# Designing an antibody Fv against a DUF1257 domain-containing protein from Oscillatoriaceae

Target sequence: MSHFSTLRTKITDAEILKTSLRDLGISVKSDADVRGYNGQRVRSDLVAVLEGEYDLGWSRNSDGTYDLIADLWGVAKKHNQTELINAINQKYAVNKTLNEVRRPGLQNANVKLVVQ

Starting heavy and light chains, each numbered sequentially: VH: DVQLQESGPSLVKPSQTLSLTCSVTGDSIEYNFNSWIRKFPGNRLEYMGYVDFIGETDYNPSLKSRISITRDTSKNQYYLDLNSVTTEDTATYYCANNLLDYWGQGTLVTVSA VL: DIVLTQSPATLSVTPGNSVSLSCRASQSVGSDLHWYQQKSHESPRLLIKAASELMSGIPSRFSGSGSGTDFTLSINSVETEDFGMYFCQQNLDPPVTFGGGTKLEIK

The two are predicted to dock like this:
């Protein structure tokens, strides 16, 4: 059996996910292989390149959400996957909120008036 | 500050089902492999199996026909059911996370007529 | 299943002396070999992760070495609190297996 598991997520914006991974100091690749057990690889839309021999990947579903694809047994050998996934989700939520404030019509708020 | 604690009966009669609960605090079980291990008299450890973050299980082949591991993420608990027990199932049962770096205190279950 | 063979089964030592415990795997586990201590009436405690990574809070007198099939746990200057059972465990691939243990006891 493949060691890769798939977990549905609430992530819908790949650019915000990339930003979130980079804010956490995690290397990012697009349209790349996720490393797994014994040299196994699975292609995904986005890859968090982790220290060690295992990665996290995300691939977009038809409904616009992203699935997390990983060999979490392998990731757990070097990382606390609960803390890692929670940190990514928290950063994503923060960055998504900030991006909504930055939309046209919202970005010209009081910041310019206060500074000037 | 992750804590695991086993609960359930300390005495079970042969042929019955042994049912145990692992209650977890200080972390969510949502993204973990949630494991059960037992220690027999004579200090032999046996890994029983796990339930993972999507509810899939992997069981020790020696227990496959009798074991069920399930979870309830809303209660942050996971469970062991071992069917058709015999006196050979007398052991201390532990729950632990997937790295086995956090263990419960263990609960002694005696199978006796 | 990967069989882990620990030796010796019992090791008697005077406090202050150093000891080495052996774990041998039936096939290569790379560095996916871990060491646990279990004292009487306590749960197992992870000492060494991934053959040689000392866990936080574990005294520096403990160390681990090896890779592949042959692994060693070393305790320099054994203290009275170190007596108990020691287990190796591999998690290269399911199923997880444990060694039979080494009992460290006072001489």
């Amino acid at each position: 059996m493949s060691h890769f598991s798939t977990l549905r997520t609430k992530i819908t914006d790949a650019e915000i996910l990339k930003t979130s991974l980079r804010d956490l100091g995690i290397s990012v690749k697009s349209d790349a292989d996720v490393r797994g057990y014994n040299g196994q690889r699975v292609r995904s839309d986005l890859v968090a390149v982790l220290e060690g021999e295992y990665d996290l990947g995300w691939s977009r579903n038809s409904d616009g959400t992203y699935d997390l694809i990983a060999d979490l047994w392998g990731v757990a050998k070097k990382h606390n996957q609960t803390e890692l996934i929670n940190a990514i989700n928290q950063k994503y939520a923060v960055n998504k909120t900030l991006n909504e404030v930055r939309r046209p019509g919202l970005q010209n708020a009081n910041v310019k008036l206060v500074v000037q | 500050d992750v804590q695991l604690q086993e609960s359930g009966p300390s005495l079970v009669k042969p042929s019955q089902t042994l049912s145990l609960t692992c209650s977890v605090t200080g972390d969510s079980i949502e993204y973990n492999f949630n494991s059960w291990i037992r220690k027999f008299p004579g200090n032999r450890l046996e890994y029983m199996g796990y339930v993972d973050f999507i509810g899939e299980t992997d069981y020790n082949p020696s227990l496959k026909s009798r074991i069920s591991i399930t979870r309830d993420t809303s209660k942050n608990q996971y469970y062991l059911d071992l069917n058709s027990v015999t006196t050979e199932d007398t052991a201390t049962y532990y729950c632990a996370n997937n790295l086995l770096d956090y263990w419960g205190q263990g609960t002694l279950v005696t199978v006796s007529a | 299943d990967i069989v882990l063979t620990q030796s010796p089964a019992t090791l008697s030592v005077t406090p202050g002396n150093s000891v080495s415990l052996s774990c041998r795997a039936s096939q290569s586990v790379g560095s996916d070999l871990h060491w646990y201590q279990q004292k009487s009436h306590e749960s197992p405690r992870l000492l060494i992760k991934a053959a040689s990574e000392l866990m936080s809070g574990i005294p520096s007198r403990f160390s681990g070495s090896g890779s592949g099939t042959d692994f060693t746990l070393s305790i320099n200057s054994v203290e009275t609190e170190d007596f108990g059972m020691y287990f190796c465990q591999q998690n290269l691939d399911p199923p997880v297996t444990f060694g039979g243990g080494t009992k460290l006891e006072i001489k």

All structures and binding outcomes here come from computation, not experiment.

## Heavy Tyr31 to Leu, light Leu92 to Tyr

This mutant has far lower predicted affinity than the starting design. Originally, heavy Tyr31 lies against target Leu7, Thr82 and Ile85, and light Leu92 against target Tyr37. The mutant cannot be placed reliably, so neither change can be singled out.

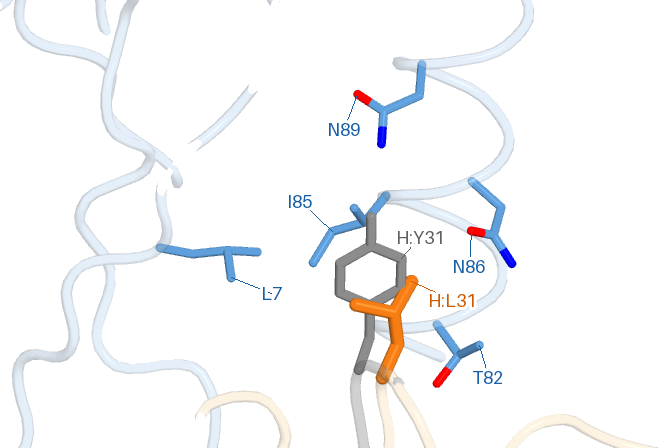
Heavy Tyr31 (old side chain, gray) to Leu (new, orange), with target Leu7, Thr82 and Ile85 in blue. These views use one predicted model apiece and draw its polar contacts as dashes; the text counts only contacts that most of the models share.

## Light Leu92 to Phe, light Val96 to Leu

Together, these changes are predicted to destabilize the complex greatly. Light Leu92 and Val96 rest on target Tyr37 and Trp73, respectively. Larger replacements may crowd these aromatic rings, but the mutant's position is too uncertain to tell.

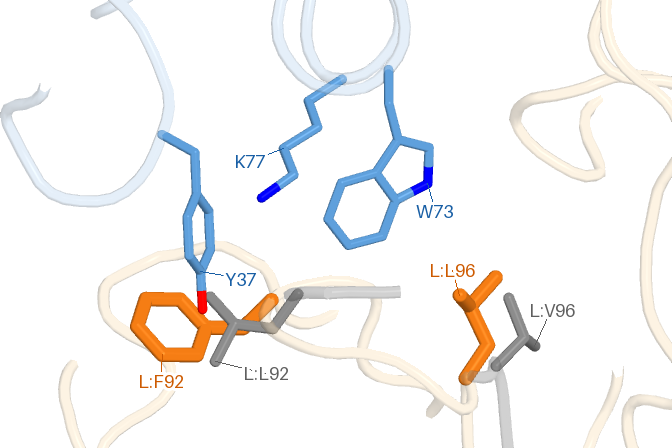
Light Leu92 to Phe and Val96 to Leu, with target Tyr37, Trp73 and Lys77.

## Heavy Asp101 to Gln, light Asp32 to Tyr, light Met55 to Leu

Predicted affinity is much lower, and no dependable binding arrangement emerges. Of the original residues, only light Asp32 steadily contacts the target, forming a salt bridge with its Lys77. Losing that charge pair is a plausible, unproven cause.

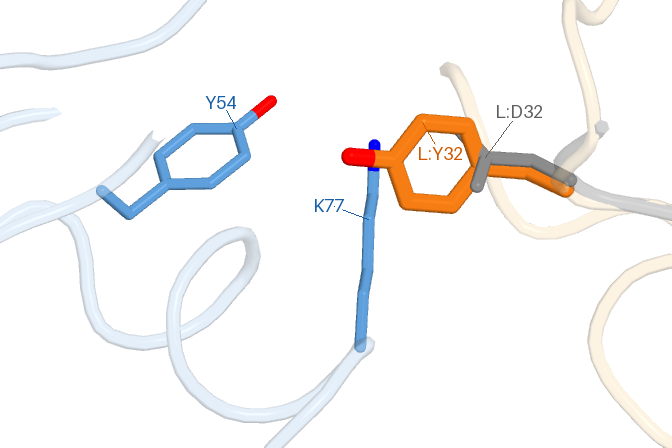
Light Asp32 to Tyr, overlaid on the earlier pose, with target Tyr54 and Lys77.

## Light Pro94 to Leu

This single change is predicted to destabilize the complex severely, leaving its geometry unresolved. Light Pro94 sits against target Trp73. Because proline restricts the backbone, it may also hold light CDR3 in shape.

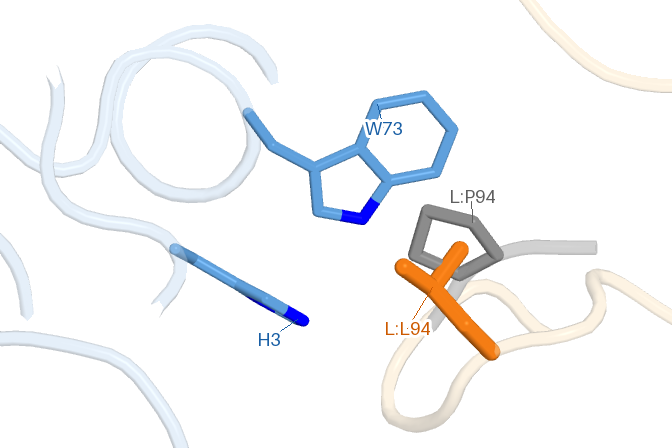
Light Pro94 to Leu, with target His3 and Trp73.

## Heavy Ile54 to Asn, heavy Asp58 to Asn

Predicted affinity is higher, and this mutant becomes the running best. Heavy position 54 only grazes target Ser5, Thr6 and Leu7 with either side chain, while heavy position 58 makes no lasting contact. The contacts do not explain the gain.

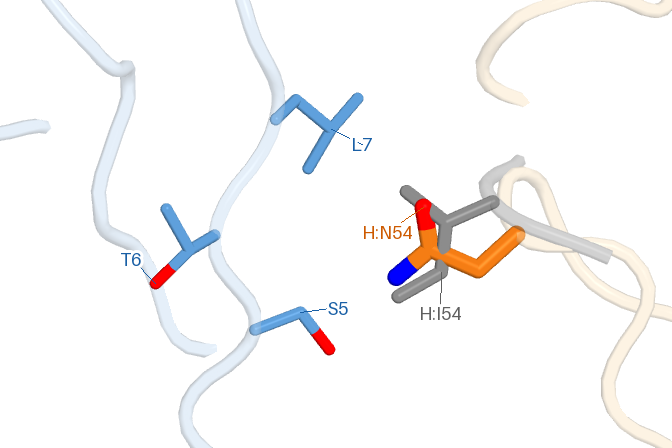
Heavy Ile54 to Asn, with target Ser5, Thr6 and Leu7.

## Heavy Phe53 to Val, light Pro94 to Leu

This pair is predicted to destabilize the complex relative to the running best. The smaller heavy Val53 keeps target Leu7 and Leu72 but loses Ser5. Light Leu94 only brushes target His3 and Trp73, and light residues 92 and 93 lose their hydrogen bonds to target Lys77 and His3, suggesting a disturbed loop.

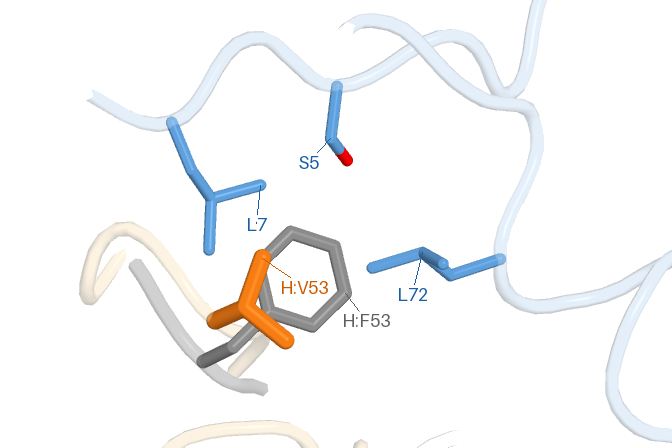
Heavy Phe53 to Val, with target Ser5, Leu7 and Leu72.

## Light Pro94 to Leu, with heavy Asn54 and Asn58 in place

Predicted affinity falls far below that of the running best. The mutant again lacks a reliable placement, so the heavy-chain asparagines apparently cannot make up for replacing the proline beside target Trp73.

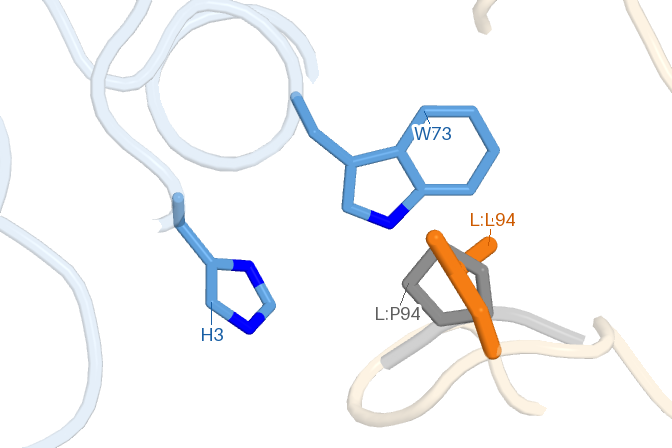
Light Pro94 to Leu, with target His3 and Trp73.

## Heavy Phe53 to Val, light Pro94 to Leu, light Pro95 to Met

This combination is predicted to stabilize the complex and becomes the running best. Heavy Val53 retains target Leu7 and Leu72, and light Leu94 now settles against target Met1, His3 and Trp73.

Only light Met95 separates this mutant from the earlier Val53 and Leu94 pair, so it makes the difference in this setting. Since it merely skims target Trp73, it may act by letting the loop seat its neighboring leucine.

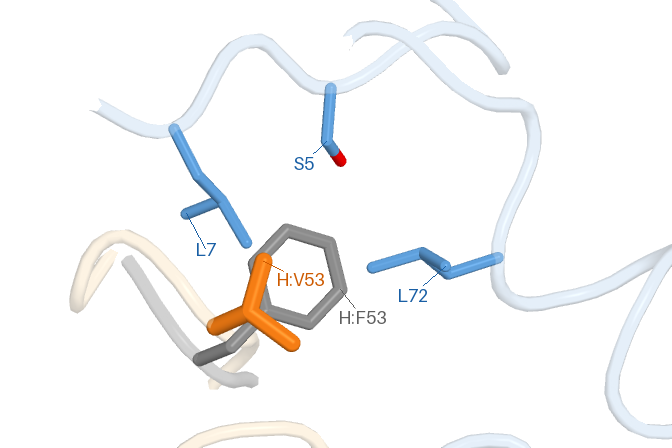
Heavy Phe53 to Val, with target Ser5, Leu7 and Leu72.

## Heavy Leu99 to Glu, light Leu94 to Phe

The mutant's predicted affinity is far lower. Heavy Glu99 still meets target Ala76, but puts a charge against a nonpolar methyl group. Light Phe94 keeps target His3 and Trp73 while losing Met1. Either change could be costly.

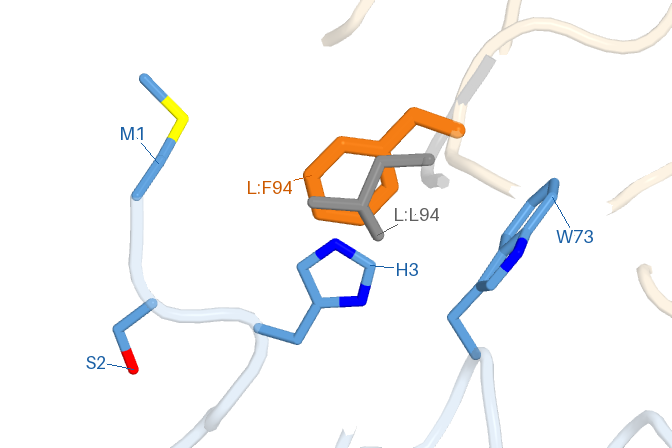
Light Leu94 to Phe, with target Met1, His3 and Trp73.

## Heavy Asp27 to Asn, heavy Tyr50 to Trp, light Asp93 to Asn

Predicted affinity is essentially unchanged, and the running best stays. Heavy Asn27 makes fuller contact with target Thr82, and heavy Trp50 preserves aromatic packing on target Trp73. Light Asn93 keeps the hydrogen bond to target His3 and the contact with target Tyr37, suggesting that neither needs a negative charge.

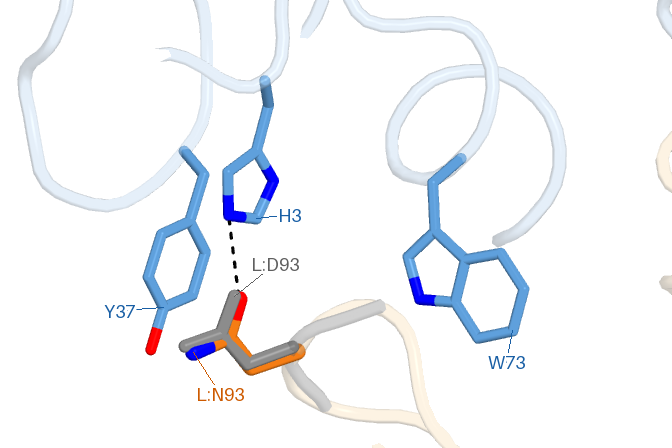
Light Asp93 to Asn, with target His3, Tyr37 and Trp73.

## Heavy Tyr50 to Asp

Aspartate here is predicted to destabilize the complex sharply. Tyrosine lies against target Trp73, whereas the short, charged replacement hardly reaches it. That large ring seems to need a broad, largely nonpolar partner.

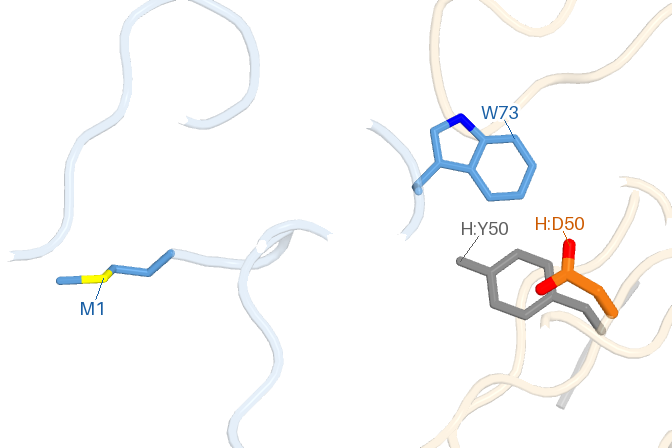
Heavy Tyr50 to Asp, with target Met1 and Trp73.

## Heavy Tyr50 to Phe, heavy Asn58 to Thr

These changes give lower predicted affinity. Heavy Phe50 still covers target Trp73, but heavy Thr58 loses the contact with target Met1 that Asn58 makes in the running best. That loss or the missing tyrosine hydroxyl could be responsible.

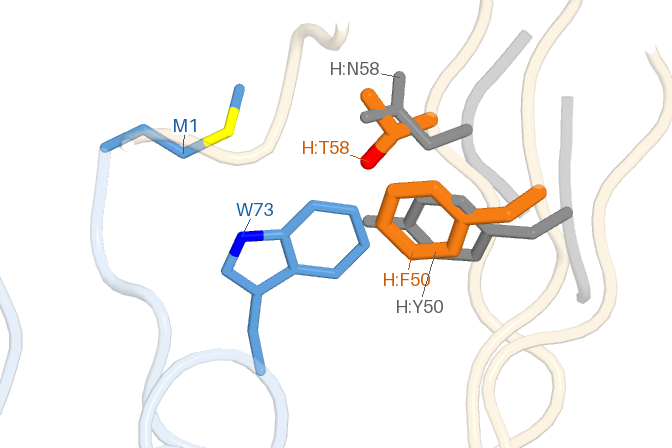
Heavy Tyr50 to Phe and Asn58 to Thr, with target Met1 and Trp73.

## Light Lys49 to Tyr, light Asp93 to Ile, light Leu94 to Gln

A large drop in predicted affinity follows, with no trustworthy model of the complex. Light framework residue Lys49 has only marginal contact with target Lys77. The other changes may matter more: light Ile93 cannot form aspartate's hydrogen bond to target His3, and light Gln94 replaces a nonpolar partner of target Trp73.

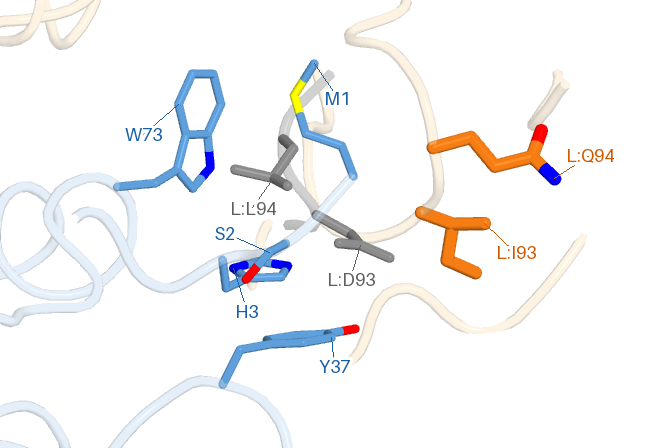
Light Asp93 to Ile and Leu94 to Gln, overlaid on the earlier pose, with target His3, Tyr37 and Trp73.

## Heavy Phe33 to Asn, light Lys49 to Gln

This mutant is predicted to destabilize the complex greatly, and its placement is uncertain. Heavy Phe33 covers target Leu72 and Trp73, a hydrophobic patch poorly suited to a small amide. It is a likelier cause than the peripheral light-chain change.

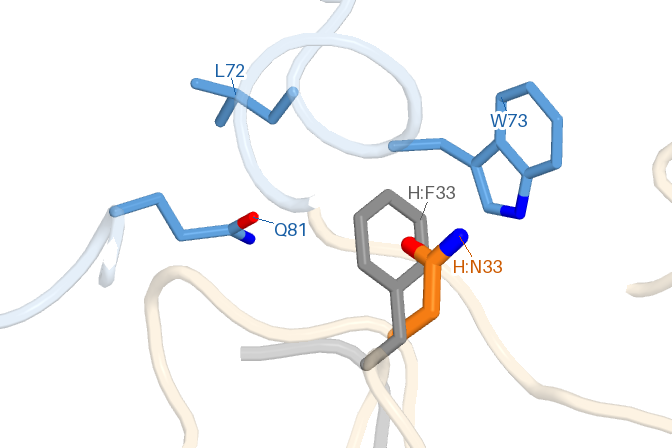
Heavy Phe33 to Asn, with target Leu72, Trp73 and Gln81.

## Light Asp93 to Leu

With this change alone, predicted affinity is far lower and the binding geometry becomes unclear. Leucine's side chain cannot replace the hydrogen bond to target His3. The earlier asparagine preserves that bond, so this position probably needs a hydrogen-bonding group.

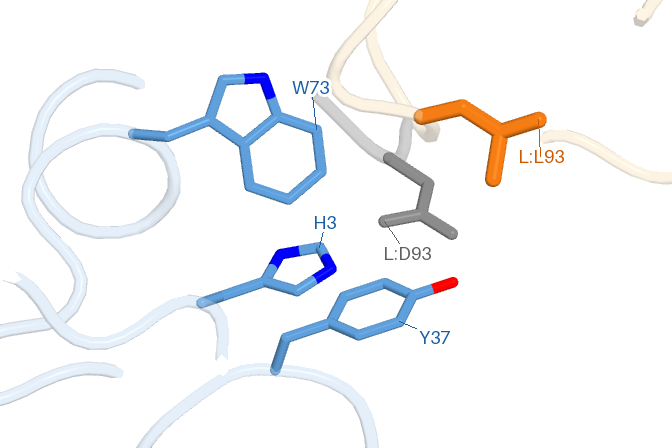
Light Asp93 to Leu, with target His3, Tyr37 and Trp73.

## Heavy Tyr50 to Phe, light Met95 to Leu

The pair is predicted to destabilize the complex. Heavy Phe50 stays on target Trp73, but light Leu95 loses methionine's faint contact with it, and light Leu94 loses target Met1. New backbone hydrogen bonds from light CDR3 to target Trp73 and Lys77 apparently do not compensate.

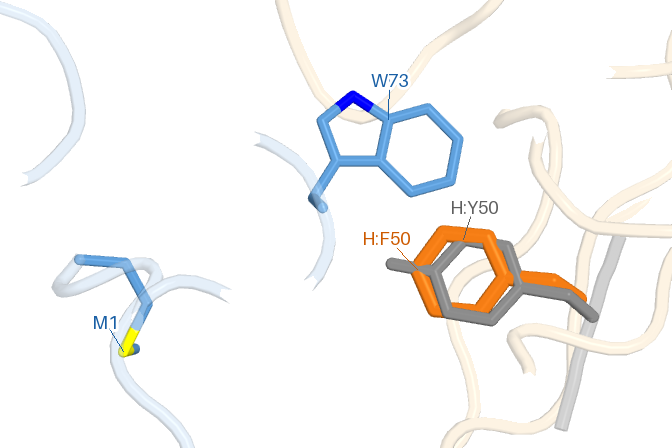
Heavy Tyr50 to Phe, with target Met1 and Trp73.

## Heavy Phe33 to Asn, light Leu92 to Tyr, light Leu94 to Asp

Predicted affinity is lower than for the running best. Light Asp94 gains hydrogen bonds to target His3 and Tyr37. However, heavy Asn33 loses target Leu72 and scarcely reaches Trp73, light Tyr92 leaves target Tyr37, and light Asn91 releases target Trp73. Lost packing may outweigh the new polar contacts.

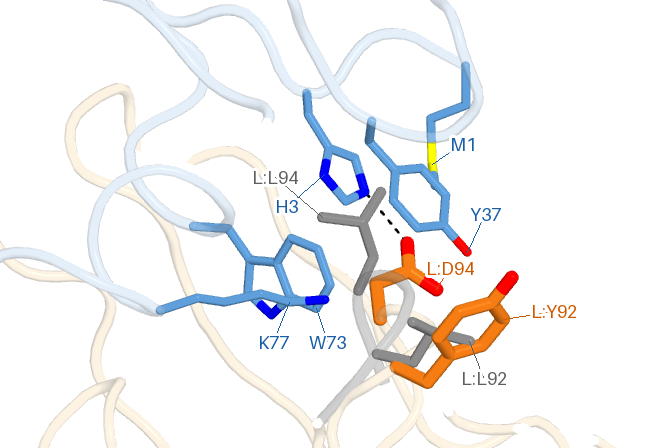
Light Leu92 to Tyr and Leu94 to Asp, with the old binder overlaid on the new pose, beside target His3, Tyr37, Trp73 and Lys77.

## Heavy Asp101 to Tyr

This change is predicted to stabilize the complex, making the mutant the running best. Neither side chain at this heavy CDR3 position steadily touches the target, although heavy Asp27 now rests on target Thr82. Any effect is probably indirect, perhaps through loop shape or charge.

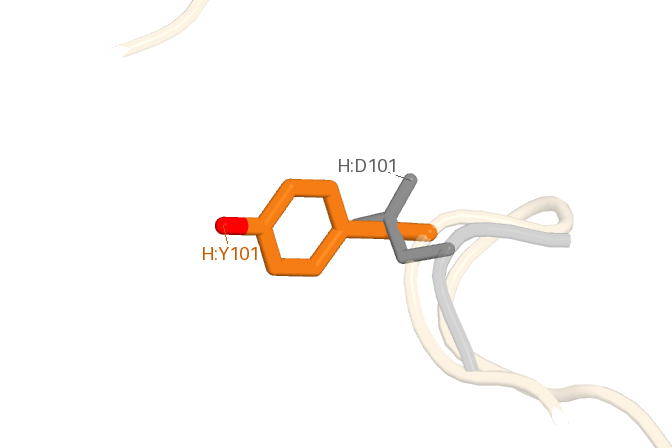
Heavy Asp101 to Tyr, with no target residue near enough to draw.

## What this target wants from a binder

The best design overall carries heavy Val53, Asn54, Asn58 and Tyr101 with light Leu94 and Met95. Its modelled interface is confident, and its predicted affinity is far higher than at the start.

Final sequences: VH: DVQLQESGPSLVKPSQTLSLTCSVTGDSIEYNFNSWIRKFPGNRLEYMGYVDVNGETNYNPSLKSRISITRDTSKNQYYLDLNSVTTEDTATYYCANNLLYYWGQGTLVTVSA VL: DIVLTQSPATLSVTPGNSVSLSCRASQSVGSDLHWYQQKSHESPRLLIKAASELMSGIPSRFSGSGSGTDFTLSINSVETEDFGMYFCQQNLDLMVTFGGGTKLEIK

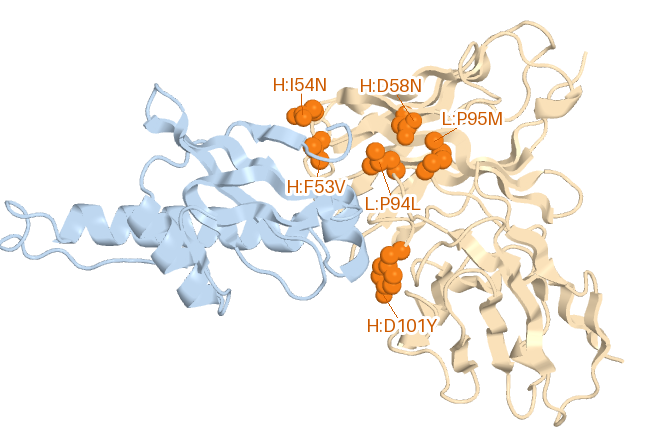
The final complex, with the target pale blue, the binder pale orange and side chains that differ from the start as orange spheres.

The predictions favor a mostly nonpolar enclosure around target Trp73, built from heavy Phe33, Tyr50 and Leu99 and light Asn91, Leu94 and Val96. Heavy position 50 suits tyrosine and possibly tryptophan, while both mutants with phenylalanine there have lower predicted affinity. Nearby, heavy Val53 covers target Leu7 and Leu72, heavy Tyr31 spans target Leu7, Thr82 and Ile85, and light Leu92 meets target Tyr37.

Polar partners complete the modelled interface: acidic light Asp32 for target Lys77, and aspartate or asparagine at light position 93 for target His3.

The predictions argue against aspartate at heavy position 50, a hydrophobic residue at light position 93 and, less directly, a small polar residue at heavy position 33. They favor light Leu94 only in designs that also carry light Met95 and heavy Val53, so these changes are best kept together.